# Substitutions in a minibinder against an Arthrobacter ATPase

A methionine on an exposed strand marked the modelled binding site on this Arthrobacter ATPase, offering both its backbone and its nonpolar side chain to a 69-residue minibinder.

Target sequence: MSASLFSHAAAPDPDEGTPGAGASVPDVVATRQVPRDPEEAFNGFTDYLHLWWPEDLTDFGEGTHAEFEGGVLTETGPDGEMAVWATVRTREPNTLLELEWVAGQDPRFPTEVRVDFAPAADGSTLVTLRHSGLDRLADAAREYDRLQSEWEQILERYARFMGAR

Starting binder: MRRAGPEFRRNAVRIARQRVGETELFIYRVTEPAGDEYYLVSVGRVVFQRPTEREARALFEEHVAALRQ

Modelled complex:
């Protein structure tokens, strides 16, 4: 049984997750192929996040350290301040990571980040990140544009860390 | 490009940590930008949320006791 009791769906609006009468925004999707097997790719994403995450896309900037600690993704600044970025909803080693995401956005509207690690025929790994739930954010189109740009930057750093070009 | 100013940050303080066997347990007090607090109780890979420190500590101790059986 997952810890779905933490979802912000405690008082769900029947129209949540349904496209509105106007426009909806798509999910952000970013994909990289890395020259590592799924175990290495998964561990590189989860165990070594502090080595590749862009420092300017953090709450505390220079000298910060972000990591998974238990089921929580936290950032600790150089002065010891700590912030929560996400909680883990699903962790299937080498295959799947699902997060409830709150970093960098209006905290009233948590979103979902899913990262899939799929083996390719040549022994490499396709890493696909999908950030969904953006329709719940104020000014969702602006948030989509920002997140698309930021996730592309983040995954480029991850892929380079993992040896891709 | 800075990620988020203080108005979007969820600040945290780790207020409890314990290991029972191979399971690590944590409690984080999380402060939302509006000042509301809630608590995350991490038991291994599972996370629970509680609105008060008392409830978070009760859940934490319940899991510690269960893991020691």
């Amino acid at each position: 049984m997952s810890a779905s009791l933490f979802s912000h769906a405690a008082a769900p609006d029947p129209d949540e997750g349904t496209p509105g009468a106007g426009a909806s925004v798509p999910d952000v999707v970013a994909t990289r192929q890395v020259p590592r097997d799924p175990e290495e790719a998964f561990n590189g994403f989860t165990d070594y996040l502090h080595l590749w995450w862009p420092e300017d896309l953090t709450d505390f900037g220079e000298g910060t350290h972000a990591e998974f600690e238990g089921g929580v993704l936290t950032e600790t600044g150089p002065d010891g301040e700590m912030a929560v970025w996400a909680t883990v909803r699903t962790r299937e080693p080498n295959t799947l990571l699902e997060l409830e995401w709150v970093a960098g956005q209006d905290p009233r509207f948590p979103t979902e980040v899913r990262v899939d690690f799929a083996p390719a025929a040549d022994g490499s790994t396709l890493v696909t990140l999908r950030h969904s739930g953006l329709d719940r954010l104020a000014d969702a189109a602006r948030e989509y544009d920002r997140l698309q740009s930021e996730w592309e930057q983040i995954l480029e750093r991850y892929a380079r860390f993992m040896g891709a070009r | 490009m800075r990620r988020a100013g203080p108005e979007f940050r969820r600040n945290a303080v780790r207020i409890a940590r314990q290991r029972v066997g191979e399971t690590e347990l944590f409690i984080y007090r999380v402060t939302e930008p509006a000042g509301d607090e809630y608590y995350l109780v991490s038991v291994g890979r599972v996370v629970f949320q509680r609105p008060t420190e008392r409830e978070a500590r009760a859940l934490f101790e319940e899991h510690v006791a269960a893991l020691r059986q």

All structures and binding outcomes here were predicted by computer, not measured. Each mutant was made from and compared with the reference, the best design up to that point.

## R9Y

Binder loop residue Arg9 lay against the target's Asp59, Phe60 and Ala83. Tyrosine in its place was computed to be strongly unfavorable. The mutant had no reliable pose, perhaps because a rigid ring could not follow arginine's flexible path toward the acidic Asp59.

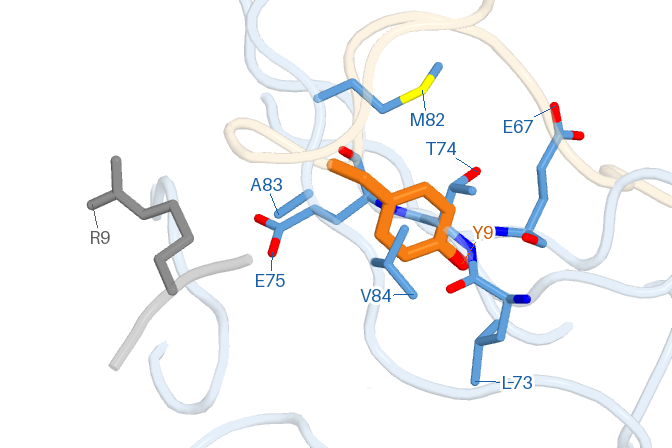
R9Y overlaid on the reference pose, with the old side chain gray, the new one orange, and target residues including Met82, Ala83 and Val84 blue. The close-ups each come from a single predicted structure, whose polar contacts are dashed; the text follows the consensus of the predictions, so the two can differ.

## R9H and R50L

Histidine replaced the same Arg9, and leucine replaced binder Arg50, which had no steady target contact from strand 4. The pair was computed to be unfavorable. His9 kept only target Phe60, and Leu50 remained uninvolved. Binder Ala12 gained target Ala83, but binder Arg10 lost its backbone hydrogen bond to target Val84. Position 9 seemed the likelier cause.

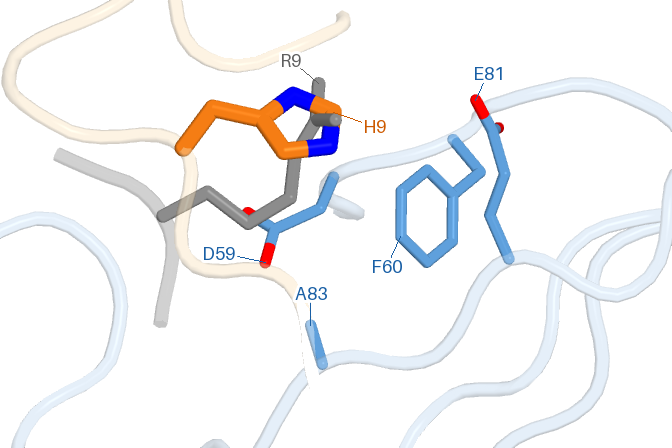
R9H beside target Asp59, Phe60 and Ala83.

## R3H and R14V

Binder loop residue Arg3 formed a salt bridge with target Glu150, near the like-charged Arg146, while Arg14 on binder strand 1 paired with target Glu69. The prediction for replacing both was unfavorable. No dependable pose emerged; lost charge pairing may have mattered, but the two effects could not be separated.

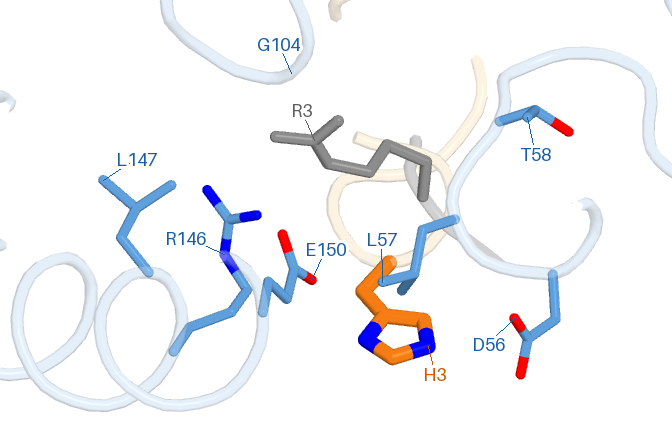
R3H near target Leu57, Arg146 and Glu150.

## R9W

Tryptophan took the place of binder Arg9 beside target Asp59, Phe60 and Ala83. It was computed to be highly unfavorable, and the binder could not be placed with confidence. All three ring replacements had fared poorly, suggesting a need for arginine's reach, flexibility or charge.

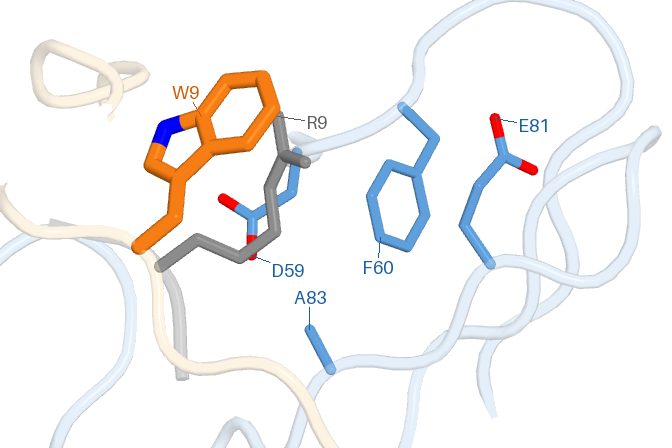
R9W with target Asp59, Phe60 and Ala83.

## Y28F

Tyr28, on binder strand 2, hydrogen-bonded to target Glu69 and rested on Val72, Thr74 and Met82. Removing its hydroxyl was computed to be strongly favorable, and this mutant became the reference. Phe28 packed against all four target residues, while binder Arg3 lost its salt bridge. Burying a hydroxyl means stripping away its water, and on this largely nonpolar patch the hydrogen bond may not have repaid that cost.

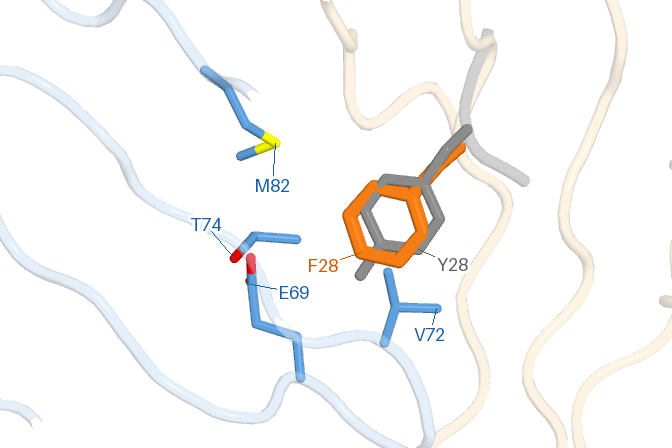
Y28F among target Glu69, Val72, Thr74 and Met82.

## A12K

Ala12, on binder strand 1, packed against target Met82 and shared a backbone hydrogen bond with it. Lysine proved very unfavorable in the calculation, which gave no trustworthy pose. The paired backbones probably left little room for a long side chain.

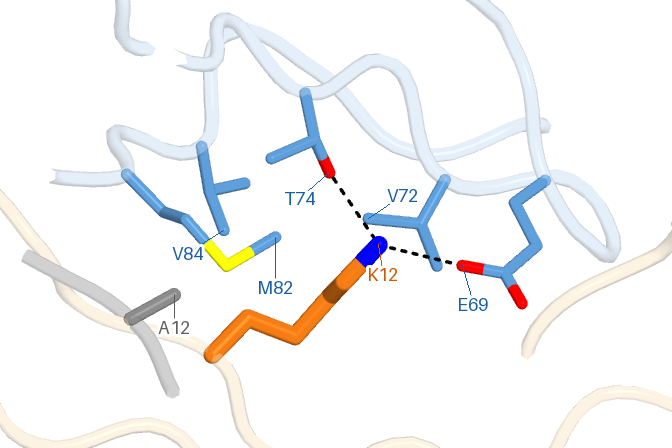
A12K facing target Val72, Thr74, Met82 and Val84.

## R10L

Binder loop residue Arg10 touched target Val102 and Pro107 and hydrogen-bonded to the backbones of Val84 and Pro107. Leucine was computed to be favorable and was carried forward. It gave up the hydrogen bond to Pro107, kept the other contacts and added packing on Val84, although binder Arg9 slipped from target Asp59. A patch of valines and proline plausibly preferred a nonpolar partner.

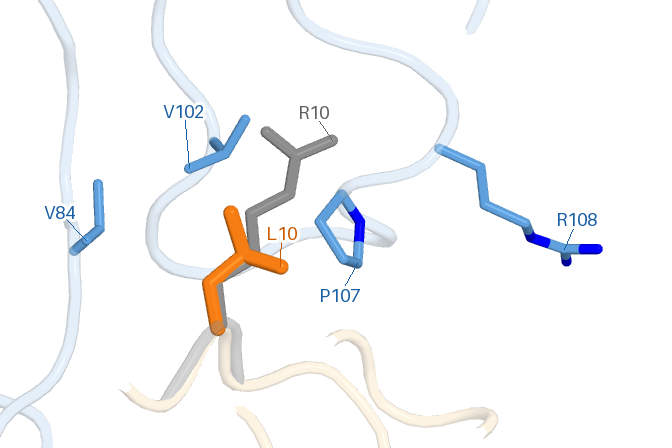
R10L against target Val84, Val102 and Pro107.

## A12L and F26E

Leucine replaced binder Ala12 opposite target Met82, and glutamate replaced Phe26, which covered target Glu69 and Gly70 from binder strand 2. Together they were computed to be strongly unfavorable, with no credible pose. Crowding at position 12, repulsion from Glu69, or both could have been responsible.

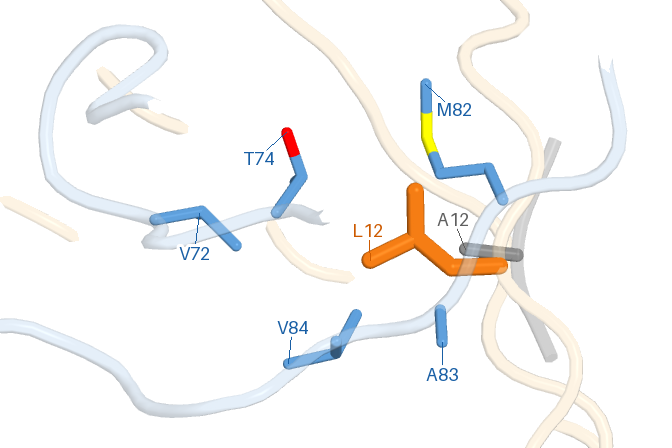
A12L overlaid on the reference pose, near target Met82, Ala83 and Val84.

## F8Y

In the reference, binder loop residue Phe8 leaned on target Gln105 and Asp106. Tyrosine was computed to be neutral and was not kept. It also reached target Pro107, and its hydroxyl may have stayed harmlessly in water.

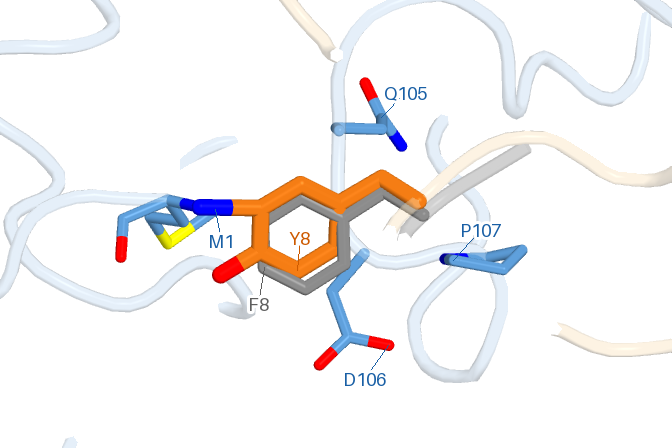
F8Y alongside target Gln105, Asp106 and Pro107.

## R3K

By now, binder Arg3 only grazed target Thr58 and Asp59. Lysine left predicted binding essentially unchanged, so the reference stood. Lys3 settled against Asp59 while binder Arg2 approached the like-charged target Arg146, effects that may have been small or offsetting.

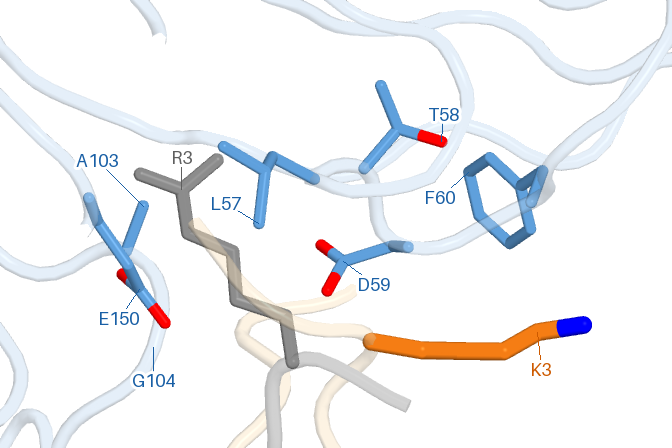
R3K near target Thr58, Asp59 and Glu150.

## L10A and L40A

Two binder leucines became alanine: Leu10, on target Val84, Val102 and Pro107, and Leu40 of strand 3, on target Val72. The computed effect was severely unfavorable. No reliable pose remained, consistent with lost hydrophobic packing at either position or both.

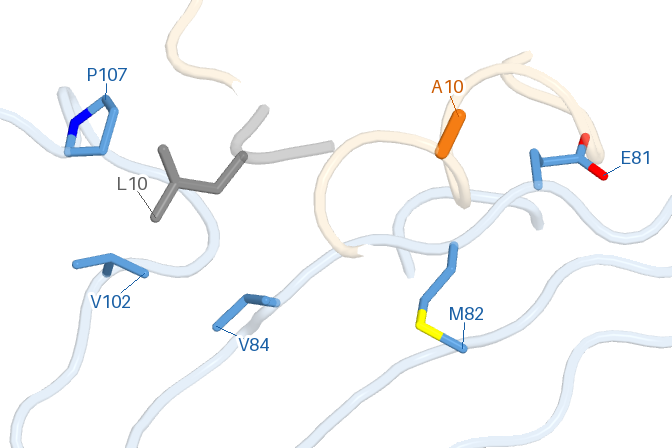
L10A overlaid on the reference pose, with target Val84, Val102 and Pro107.

## R3G and R45W

Glycine replaced binder Arg3, which skimmed target Thr58 and Asp59, and tryptophan replaced binder loop residue Arg45, which pressed against the like-charged target Arg91. This mutant was computed to be favorable and became the reference.

Trp45 spread over target Phe68, Gly70, Val88 and Arg91. Gly3 made little contact, but binder Met1 gained a backbone hydrogen bond to target Leu57 and packing on Glu150 and Trp151. Binder Phe8 and Leu10 lost packing on target Gln105 and Val84, respectively. Relieved repulsion, broader aromatic contact and a freer N-terminus could each have helped; neither substitution was tested alone.

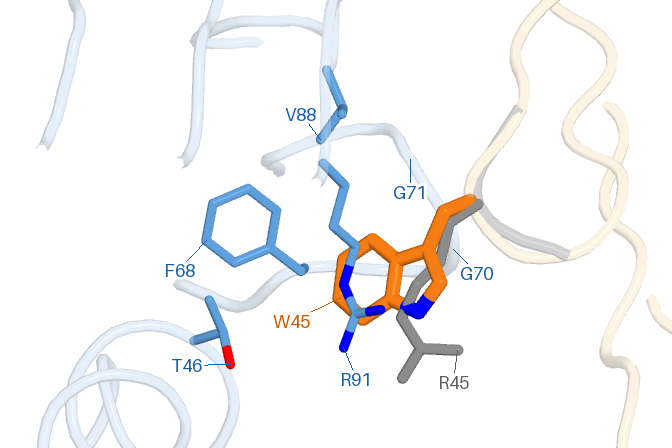
R45W among target Phe68, Gly70, Val88 and Arg91.

## L10I

Binder Leu10 now touched target Phe6 and Pro107, with its backbone still bonded to Val84. Isoleucine was neutral in the calculation and was not adopted. It held those contacts and added packing on target Val84 and Val102, while contacts elsewhere came and went. Either branched side chain apparently filled the space.

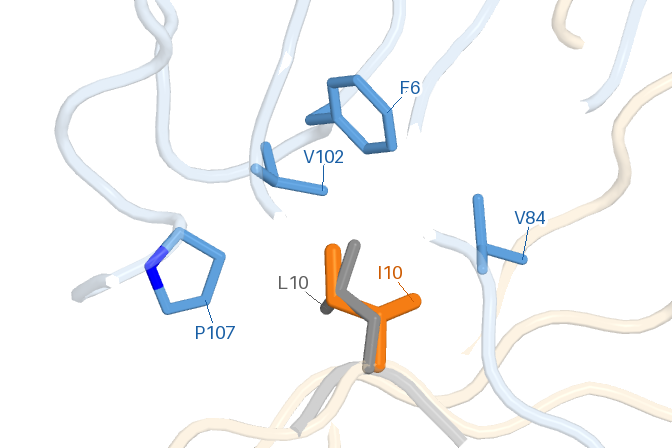
L10I with target Phe6, Val84, Val102 and Pro107.

## R2S and F8Y

Binder loop residue Arg2 lay on target Asp56 and Leu57 and hydrogen-bonded to the Asp56 backbone; binder Phe8 met target Asp106 and Pro107. Substituting both made no appreciable computed difference, and neither change was kept. Tyr8 preserved the ring's contacts. Ser2 traded the Asp56 and Leu57 contacts for an extra hydrogen bond to target Glu150, possibly an even exchange.

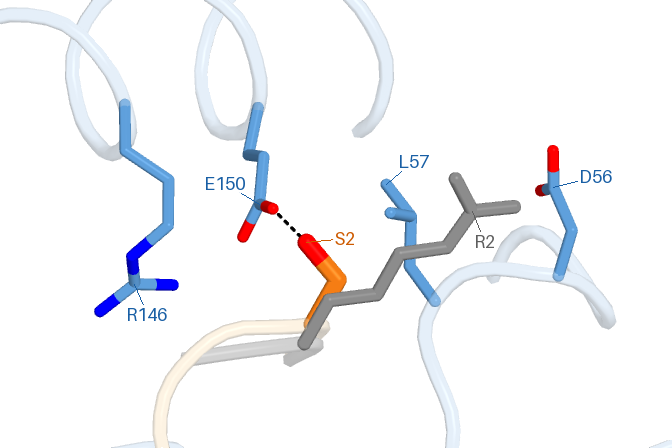
R2S near target Asp56, Leu57 and Glu150.

## A4M

Binder loop residue Ala4 shared a backbone hydrogen bond with target Gly104 and touched Gln105. Methionine was computed to be neutral, so alanine stayed. Met4 retained both contacts and added packing on Gly104, suggesting that the backbone mattered more here than side-chain size.

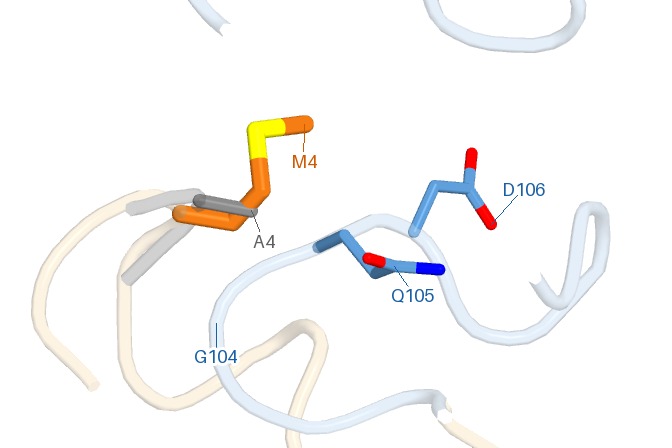
A4M beside target Gly104, Gln105 and Asp106.

## R2S

Serine replaced binder Arg2, the neighbor of target Asp56 and Leu57, this time alone. Predicted binding held level, and the reference was retained. Ser2 again gained a hydrogen bond to target Glu150, supporting the idea of an even trade.

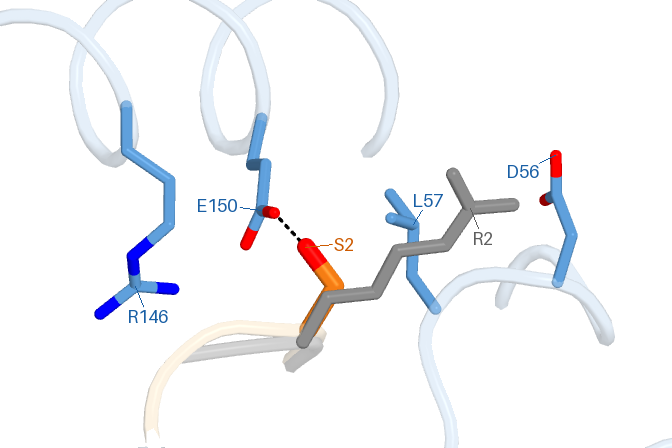
R2S with target Asp56, Leu57, Arg146 and Glu150.

## Y38H

Tyr38, on binder strand 3, rested on target Phe6 and His8. Histidine was computed to be neutral and was set aside. It hydrogen-bonded to the target's Leu5 backbone and touched Leu5, Phe6 and Ser7. This terminal loop may have been pliable enough to accommodate either ring.

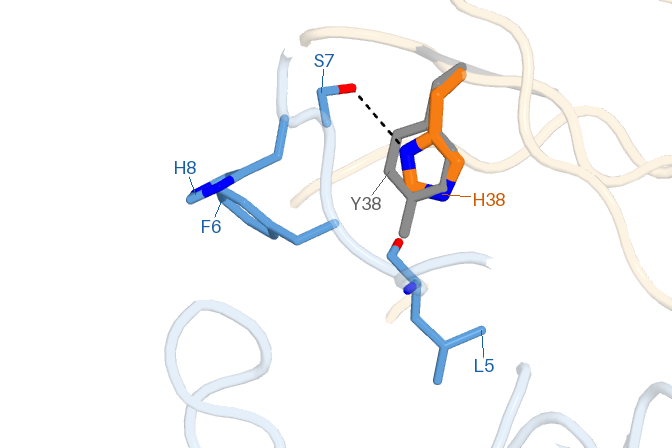
Y38H against target Leu5, Phe6, Ser7 and His8.

## R3G, R10L, Y28F and R45W together

The best design carried these four substitutions and was computed to be far more favorable than the start, with a confidently predicted interface.

Final binder: MRGAGPEFRLNAVRIARQRVGETELFIFRVTEPAGDEYYLVSVGWVVFQRPTEREARALFEEHVAALRQ

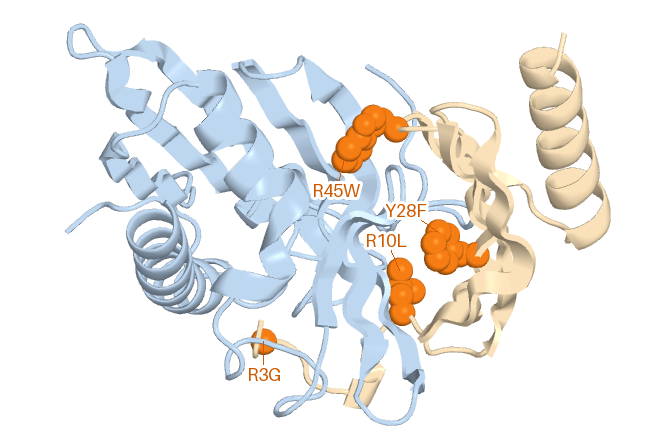
The final complex, with the target pale blue, the binder pale orange and side chains differing from the start as orange spheres.

## What the target wanted

The predictions favored backbone pairing of binder positions 10 and 12 with target Val84 and Met82, surrounded by nonpolar packing. On the binder, that meant phenylalanine at 28, leucine or isoleucine at 10 and a small alanine at 12, with arginine at 9 reaching target Asp59 and Phe60. Support for binder Gly3, Arg14, Phe26, Leu40 and Trp45 was less direct, coming only from paired substitutions. Binder positions 2, 4, 8 and 38 tolerated the alternatives tried.

The predictions argued against rings at binder position 9, bulk at 12, a hydroxyl on the ring at 28, and trimming positions 10 and 40 together. More tentatively, they discouraged placing like charges against target Glu69 or Arg91.